Client: The target is chorismate mutase from Xanthobacter: MAGLNDVPDALKAARDRIDDIDSRLIALIQERFGVAAGVVEIKRKAGLPALLQDRVDEVLDHVEALGRARGLPEGVARDLWRVLISATIDFENSRL

The starting design is a 63-residue minibinder: SEPLTIEEAIYETALRIVRGLELYMAEQEKINSSGEARANRREARAAARRLRRRYREVMRRRR

Here is the predicted structure of the unmutated complex.
Amino acid sequence: MAGLNDVPDALKAARDRIDDIDSRLIALIQERFGVAAGVVEIKRKAGLPALLQDRVDEVLDHVEALGRARGLPEGVARDLWRVLISATIDFENSRL
Amino acid sequence: SEPLTIEEAIYETALRIVRGLELYMAEQEKINSSGEARANRREARAAARRLRRRYREVMRRRR
Repeated sequence: MAGLNDVPDALKAARDRIDDIDSRLIALIQERFGVAAGVVEIKRKAGLPALLQDRVDEVLDHVEALGRARGLPEGVARDLWRVLISATIDFENSRL
Repeated sequence: SEPLTIEEAIYETALRIVRGLELYMAEQEKINSSGEARANRREARAAARRLRRRYREVMRRRR
């Protein structure tokens, strides 16, 4: 993508939409970590660890099914969420 | 120069997100290196490697 100053209006509109989508994706990731912060207190009171393997497996199966329903390539949602969940577990551990 | 297919763009986007999350986890590793935390990060690294491998396969198809 060269020549940003010479792009058609249709391309500018698509870029604006992509930028909006990316902004909403980042906001949702932050919101998900916000929920995780609330979960830390619940886990602390219940004496539960950050990593609950059965729940991790449930979430991974769920997001892979969502990805399949939306036409994502096999494994993308599961592997992306594996990393996201692991980062979330690290975040929870830093607060427990 | 060739535009990415939707599949290629999905992989590239996933890897950009993964890279950011890996940076966060690398900083957490300096603070917390318990056996459970290491196992957790090992799983994340394996998933990231799978994504990168699939991306390379997809990109190879561009001929």

Where do they meet?

Consultant: Two binder helices lie along the target's stretch from P73 to F91. The first covers mostly nonpolar target residues, including V76, L80, V83 and A87, while the second faces the polar D79, R82, S86 and D90. All structures and outcomes here are computed, and none has been confirmed by experiment.

Client: What does the binder swap Y24→V do?

Consultant: It is predicted to impair binding. Y24 rests against the target's A87 and F91, and with valine the binder cannot be placed reliably. Valine probably lacks the reach to cover that patch.

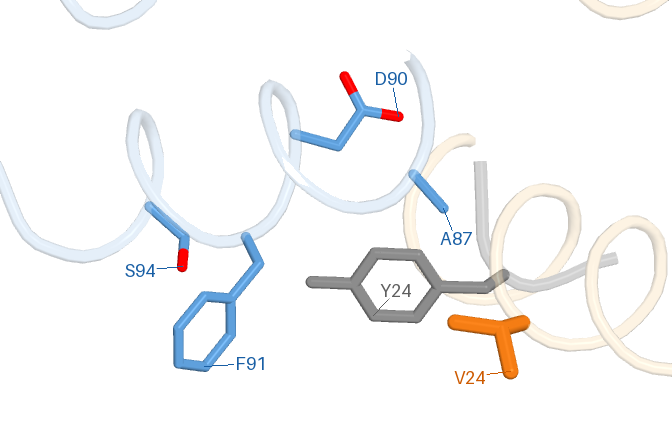
Y24→V, with the old side chain gray, the new one orange, and target residues A87, D90, F91 and S94 blue. The close-ups each come from a single predicted structure, whose polar contacts are dashed; some don't hold up in repeat predictions, and the text doesn't count them.

Client: And L21→K?

Consultant: Predicted binding is reduced. L21 sits among the target's V83, L84 and A87. The variant's position is uncertain, but burying a charge in these nonpolar surroundings is likely to be costly.

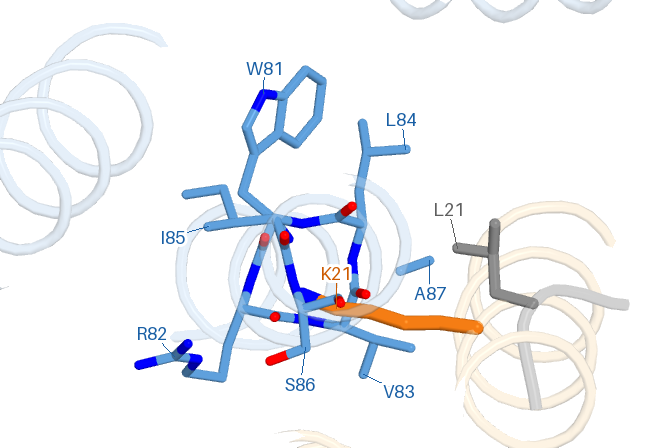
L21→K, laid onto the earlier pose, with target V83, L84 and A87.

Client: How about M25→H?

Consultant: This swap is predicted to impair binding. M25 lies over the target's S86 and A87, where a rigid ring may fit less well than a flexible chain. No dependable complex emerges.

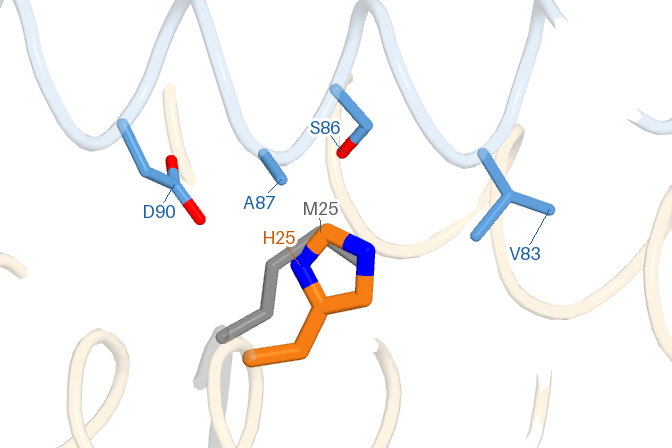
M25→H with target V83, S86, A87 and D90.

Client: What about Y24→N?

Consultant: Predicted binding is reduced, and the binder's placement is unclear. Small, polar asparagine presumably cannot replace the ring against the target's A87 and F91.

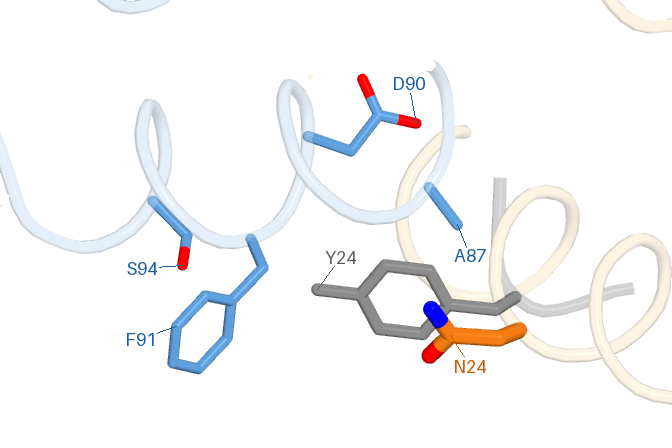
Y24→N with target A87, D90 and F91.

Client: And Q28→S?

Consultant: It is predicted to impair binding, so the starting design remains the incumbent. Q28 touches the target's D90. Serine may be too short to do that as well, though its contacts are unresolved here.

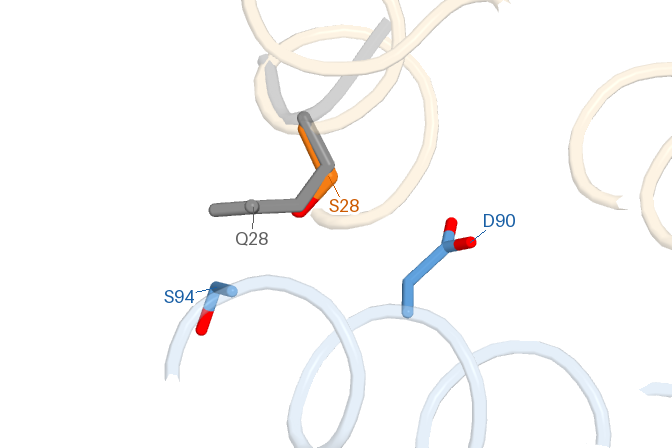
Q28→S with target D90 and S94.

Client: What comes of R16→K + G20→E + N40→R?

Consultant: Together they are predicted to improve binding, and all three enter the incumbent. N40 hydrogen-bonds to the target's S86 and D90 and touches I89. R40 still engages S86 and I89, and its positive charge forms a salt bridge with D90. Binder positions 16 and 20 make no consistent contact before or after. The bridge is a plausible cause, but this trial cannot separate the swaps.

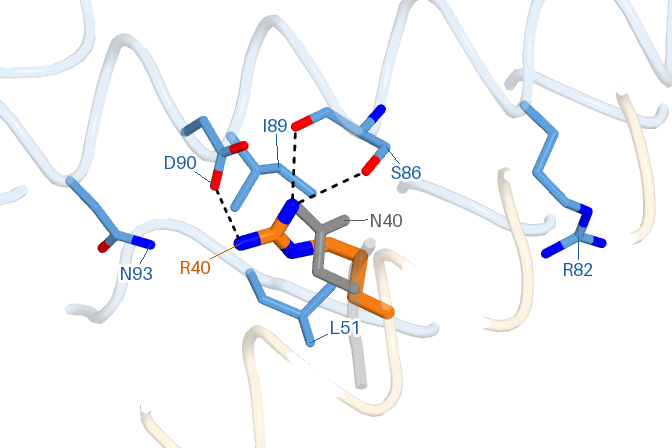
N40→R with target S86, I89 and D90.

Client: What happens with L51→F on the binder?

Consultant: Predicted binding is reduced. Leucine touches the target's V76 and D79, whereas phenylalanine keeps only V76, and binder I10 loses target P73. The larger ring may nudge this end out of place.

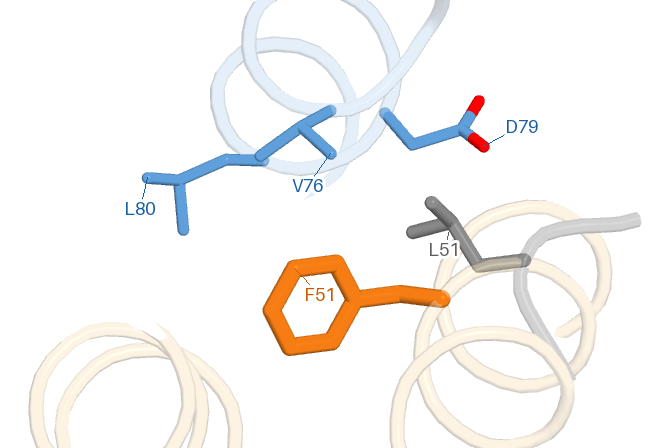
L51→F with target V76, D79 and L80.

Client: And I10→M?

Consultant: Predicted binding is improved, and M10 is carried forward. Both side chains lean on the target's loop at L72 and P73, so the contacts alone don't explain the gain. Unbranched methionine may settle there more easily.

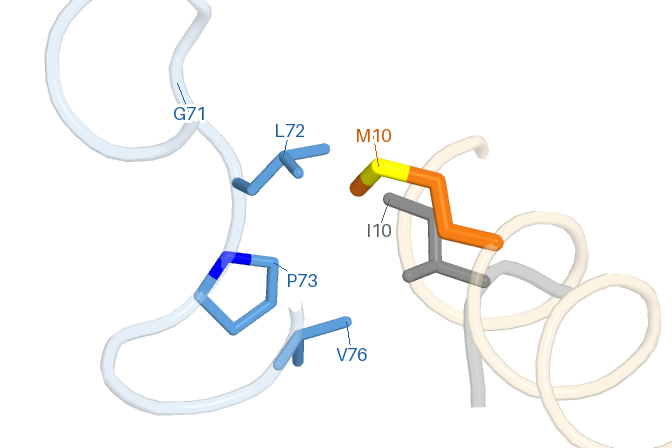
I10→M with target L72, P73 and V76.

Client: How does R40→H fare?

Consultant: It is predicted to impair binding. Histidine retains contact with the target's S86 and I89, but a hydrogen bond replaces the salt bridge to D90. Since histidine is mostly neutral, this suggests that arginine's charge matters.

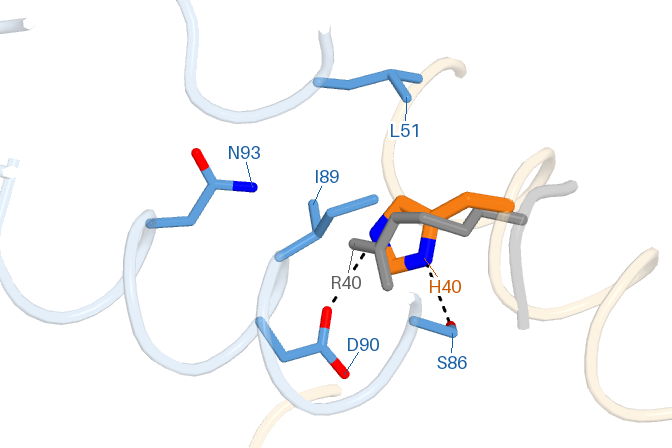
R40→H with target S86, I89 and D90.

Client: What does Q28→S do in the present incumbent?

Consultant: Again, predicted binding is reduced. Serine touches the target's D90 as glutamine does, so no lost partner accounts for it. The longer side chain may simply make fuller contact.

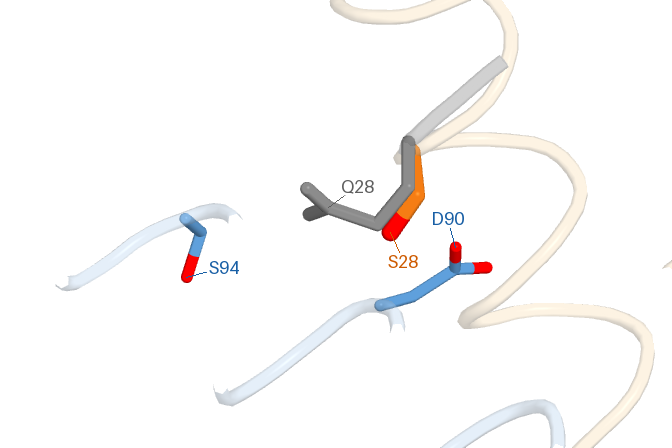
Q28→S beside target D90 and S94.

Client: And Y24→W?

Consultant: That is predicted to impair binding severely. Y24 now meets the target's A87, D90 and F91, and tryptophan leaves no trustworthy arrangement to inspect. Its double ring may be too bulky.

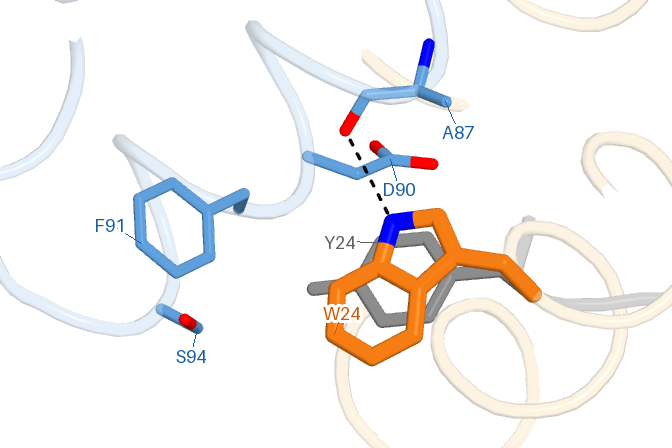
Y24→W with target A87, D90 and F91.

Client: What about Q28→H + E36→W + E43→W?

Consultant: Predicted binding is greatly reduced. In the incumbent, Q28 touches target D90, E36 touches target L51, and E43 forms a salt bridge with target R82. The variant cannot be positioned with confidence. Trading acids for large rings removes charge and may crowd the interface, but no single swap can be blamed.

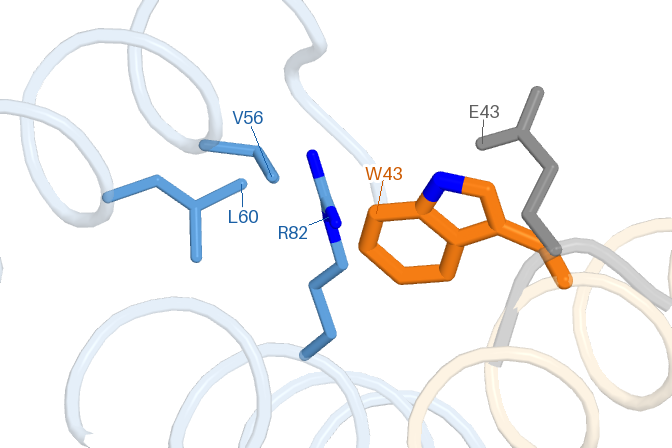
E43→W with target V56, L60 and R82.

Client: And R50→A?

Consultant: The swap is predicted to impair binding. R50 forms a salt bridge with the target's D79 while sitting near its positively charged R82. Alanine removes that repulsion but only grazes D79, so the bridge and packing seem worth more than the relief.

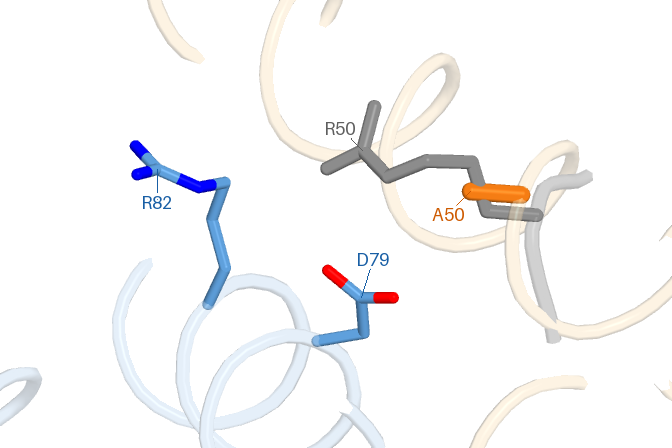
R50→A with target D79 and R82.

Client: What does I6→E do?

Consultant: It is predicted to improve binding, and E6 joins the incumbent. Neither residue, early in the first helix, has a lasting target contact, although binder M10 gains one with target V76. The effect may be indirect, and its cause is unclear.

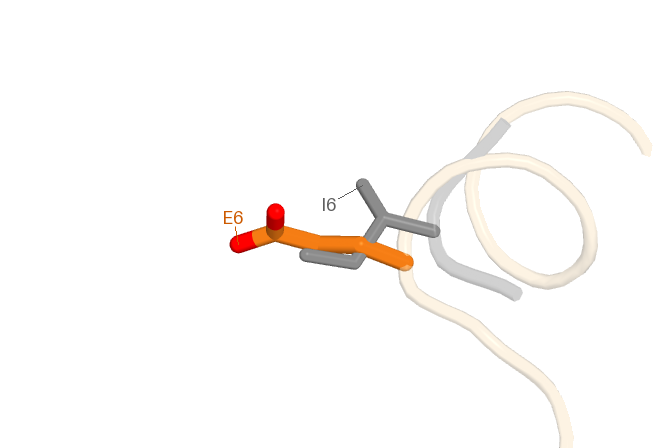
I6→E, with no target residue near enough to be drawn.

Client: How about M25→Y?

Consultant: Predicted binding is sharply reduced, with no reliable placement. As with histidine, a stiff ring may not suit methionine's space over the target's S86 and A87.

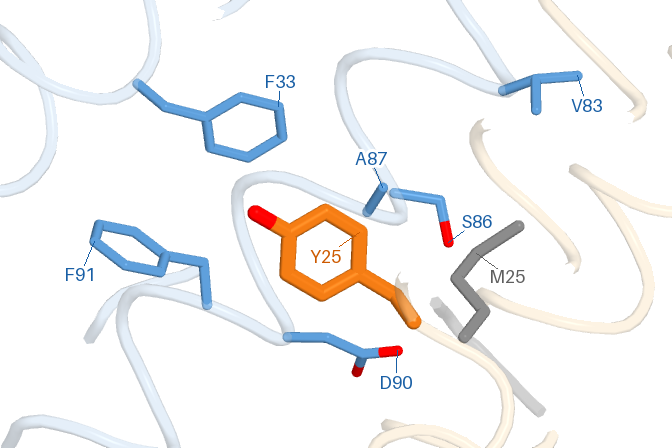
M25→Y, laid onto the earlier pose, with target S86, A87 and F91.

Client: And Y24→W, now that E6 is present?

Consultant: Once more, predicted binding is greatly reduced. This time tryptophan is seen against the target's A87 and F91, with a hydrogen bond to the A87 backbone, but without tyrosine's D90 contact. The new bond apparently cannot make up for the altered fit.

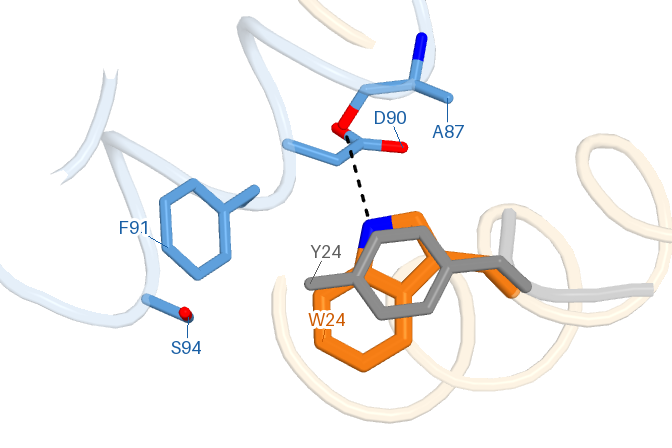
Y24→W beside target A87, D90, F91 and S94.

Client: What comes of Y11→N + V18→W + A44→S?

Consultant: The combination is predicted to impair binding heavily. Y11 covers target V76, V18 meets target V83, and A44 just brushes target R82, V83 and S86. The variant's contacts are uncertain. Lost nonpolar cover, added bulk or added polarity could each contribute.

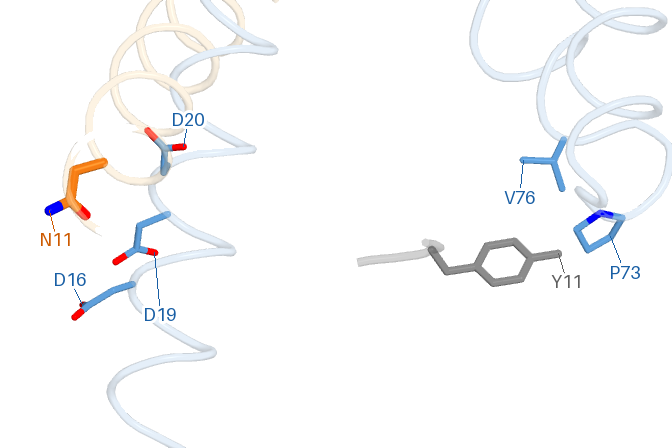
Y11→N, laid onto the earlier pose, with target D19, P73 and V76.

Client: And M25→E?

Consultant: Predicted binding is reduced. Glutamate keeps methionine's contacts with the target's S86 and A87 and adds hydrogen bonds to both, but brings negative charge close to target D90. Repulsion and the cost of shedding water probably outweigh those bonds.

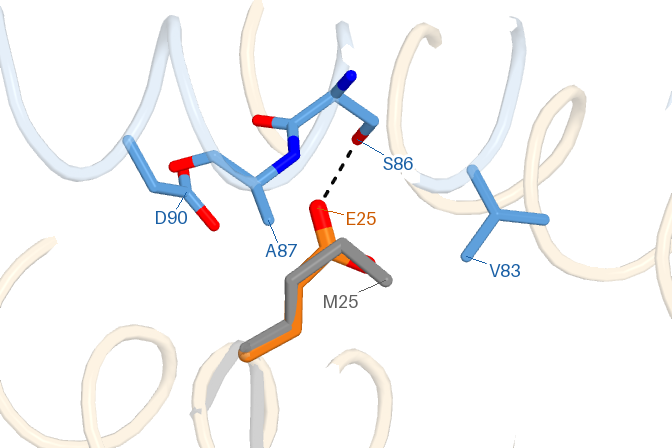
M25→E with target S86, A87 and D90.

Client: What about V18→Y?

Consultant: It is predicted to impair binding strongly. Tyrosine keeps valine's contact with target V83 and reaches target L80, hydrogen-bonding to its backbone. However, binder M10, I17 and Y24 lose target P73, L80 and A87 respectively, while new contacts appear elsewhere. The large ring seems to shift the whole binder.

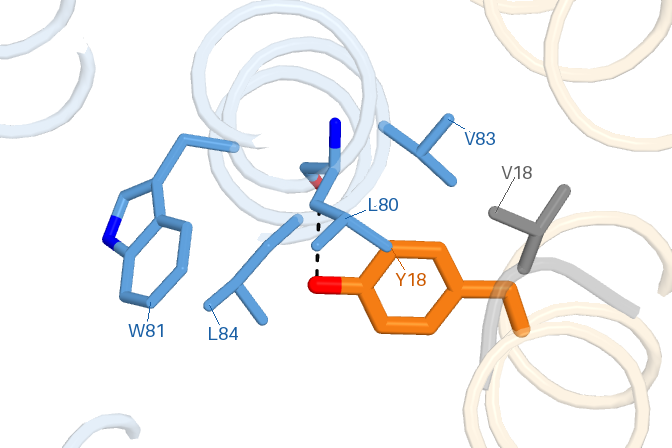
V18→Y with target L80, V83 and L84.

Client: Which design is best overall?

Consultant: The incumbent carrying I6→E + I10→M + R16→K + G20→E + N40→R, whose predicted binding is greatly improved over the start: SEPLTEEEAMYETALKIVRELELYMAEQEKINSSGEARARRREARAAARRLRRRYREVMRRRR

Its interface is modelled with confidence and includes a salt bridge from binder K16 to target D22.

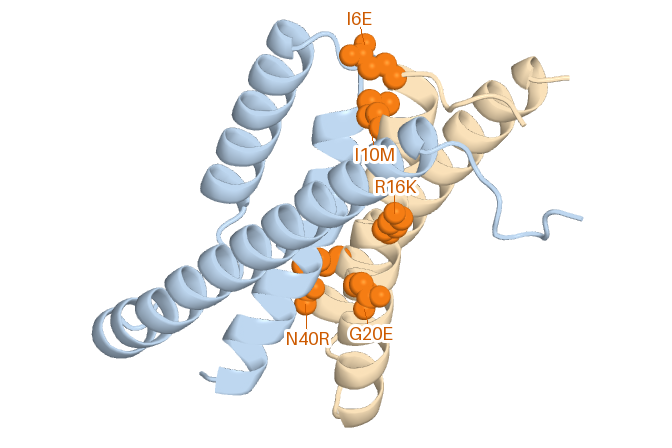
The final complex, with the target pale blue, the binder pale orange, and side chains that differ from the start as orange spheres.

Client: So what does this target want from a binder?

Consultant: On the first helix, the predictions favor closely sized, largely nonpolar side chains: small V18 against target V83, L21 among target F33, V83, L84 and A87, Y24 against target F91, and flexible M25 over target S86 and A87. They prefer methionine to isoleucine at binder position 10, glutamine to serine at 28 and, away from the interface, glutamate to isoleucine at 6.

On the second helix, they favor arginines facing the target's acids, R40 with D90 and R50 with D79, and leucine over phenylalanine at binder position 51.

They argue against a charge at binder position 21, an acid or ring at 25, a large ring at 18, and either smaller or larger replacements for Y24. In these models, an extra hydrogen bond does not rescue a side chain whose size or charge suits the site poorly.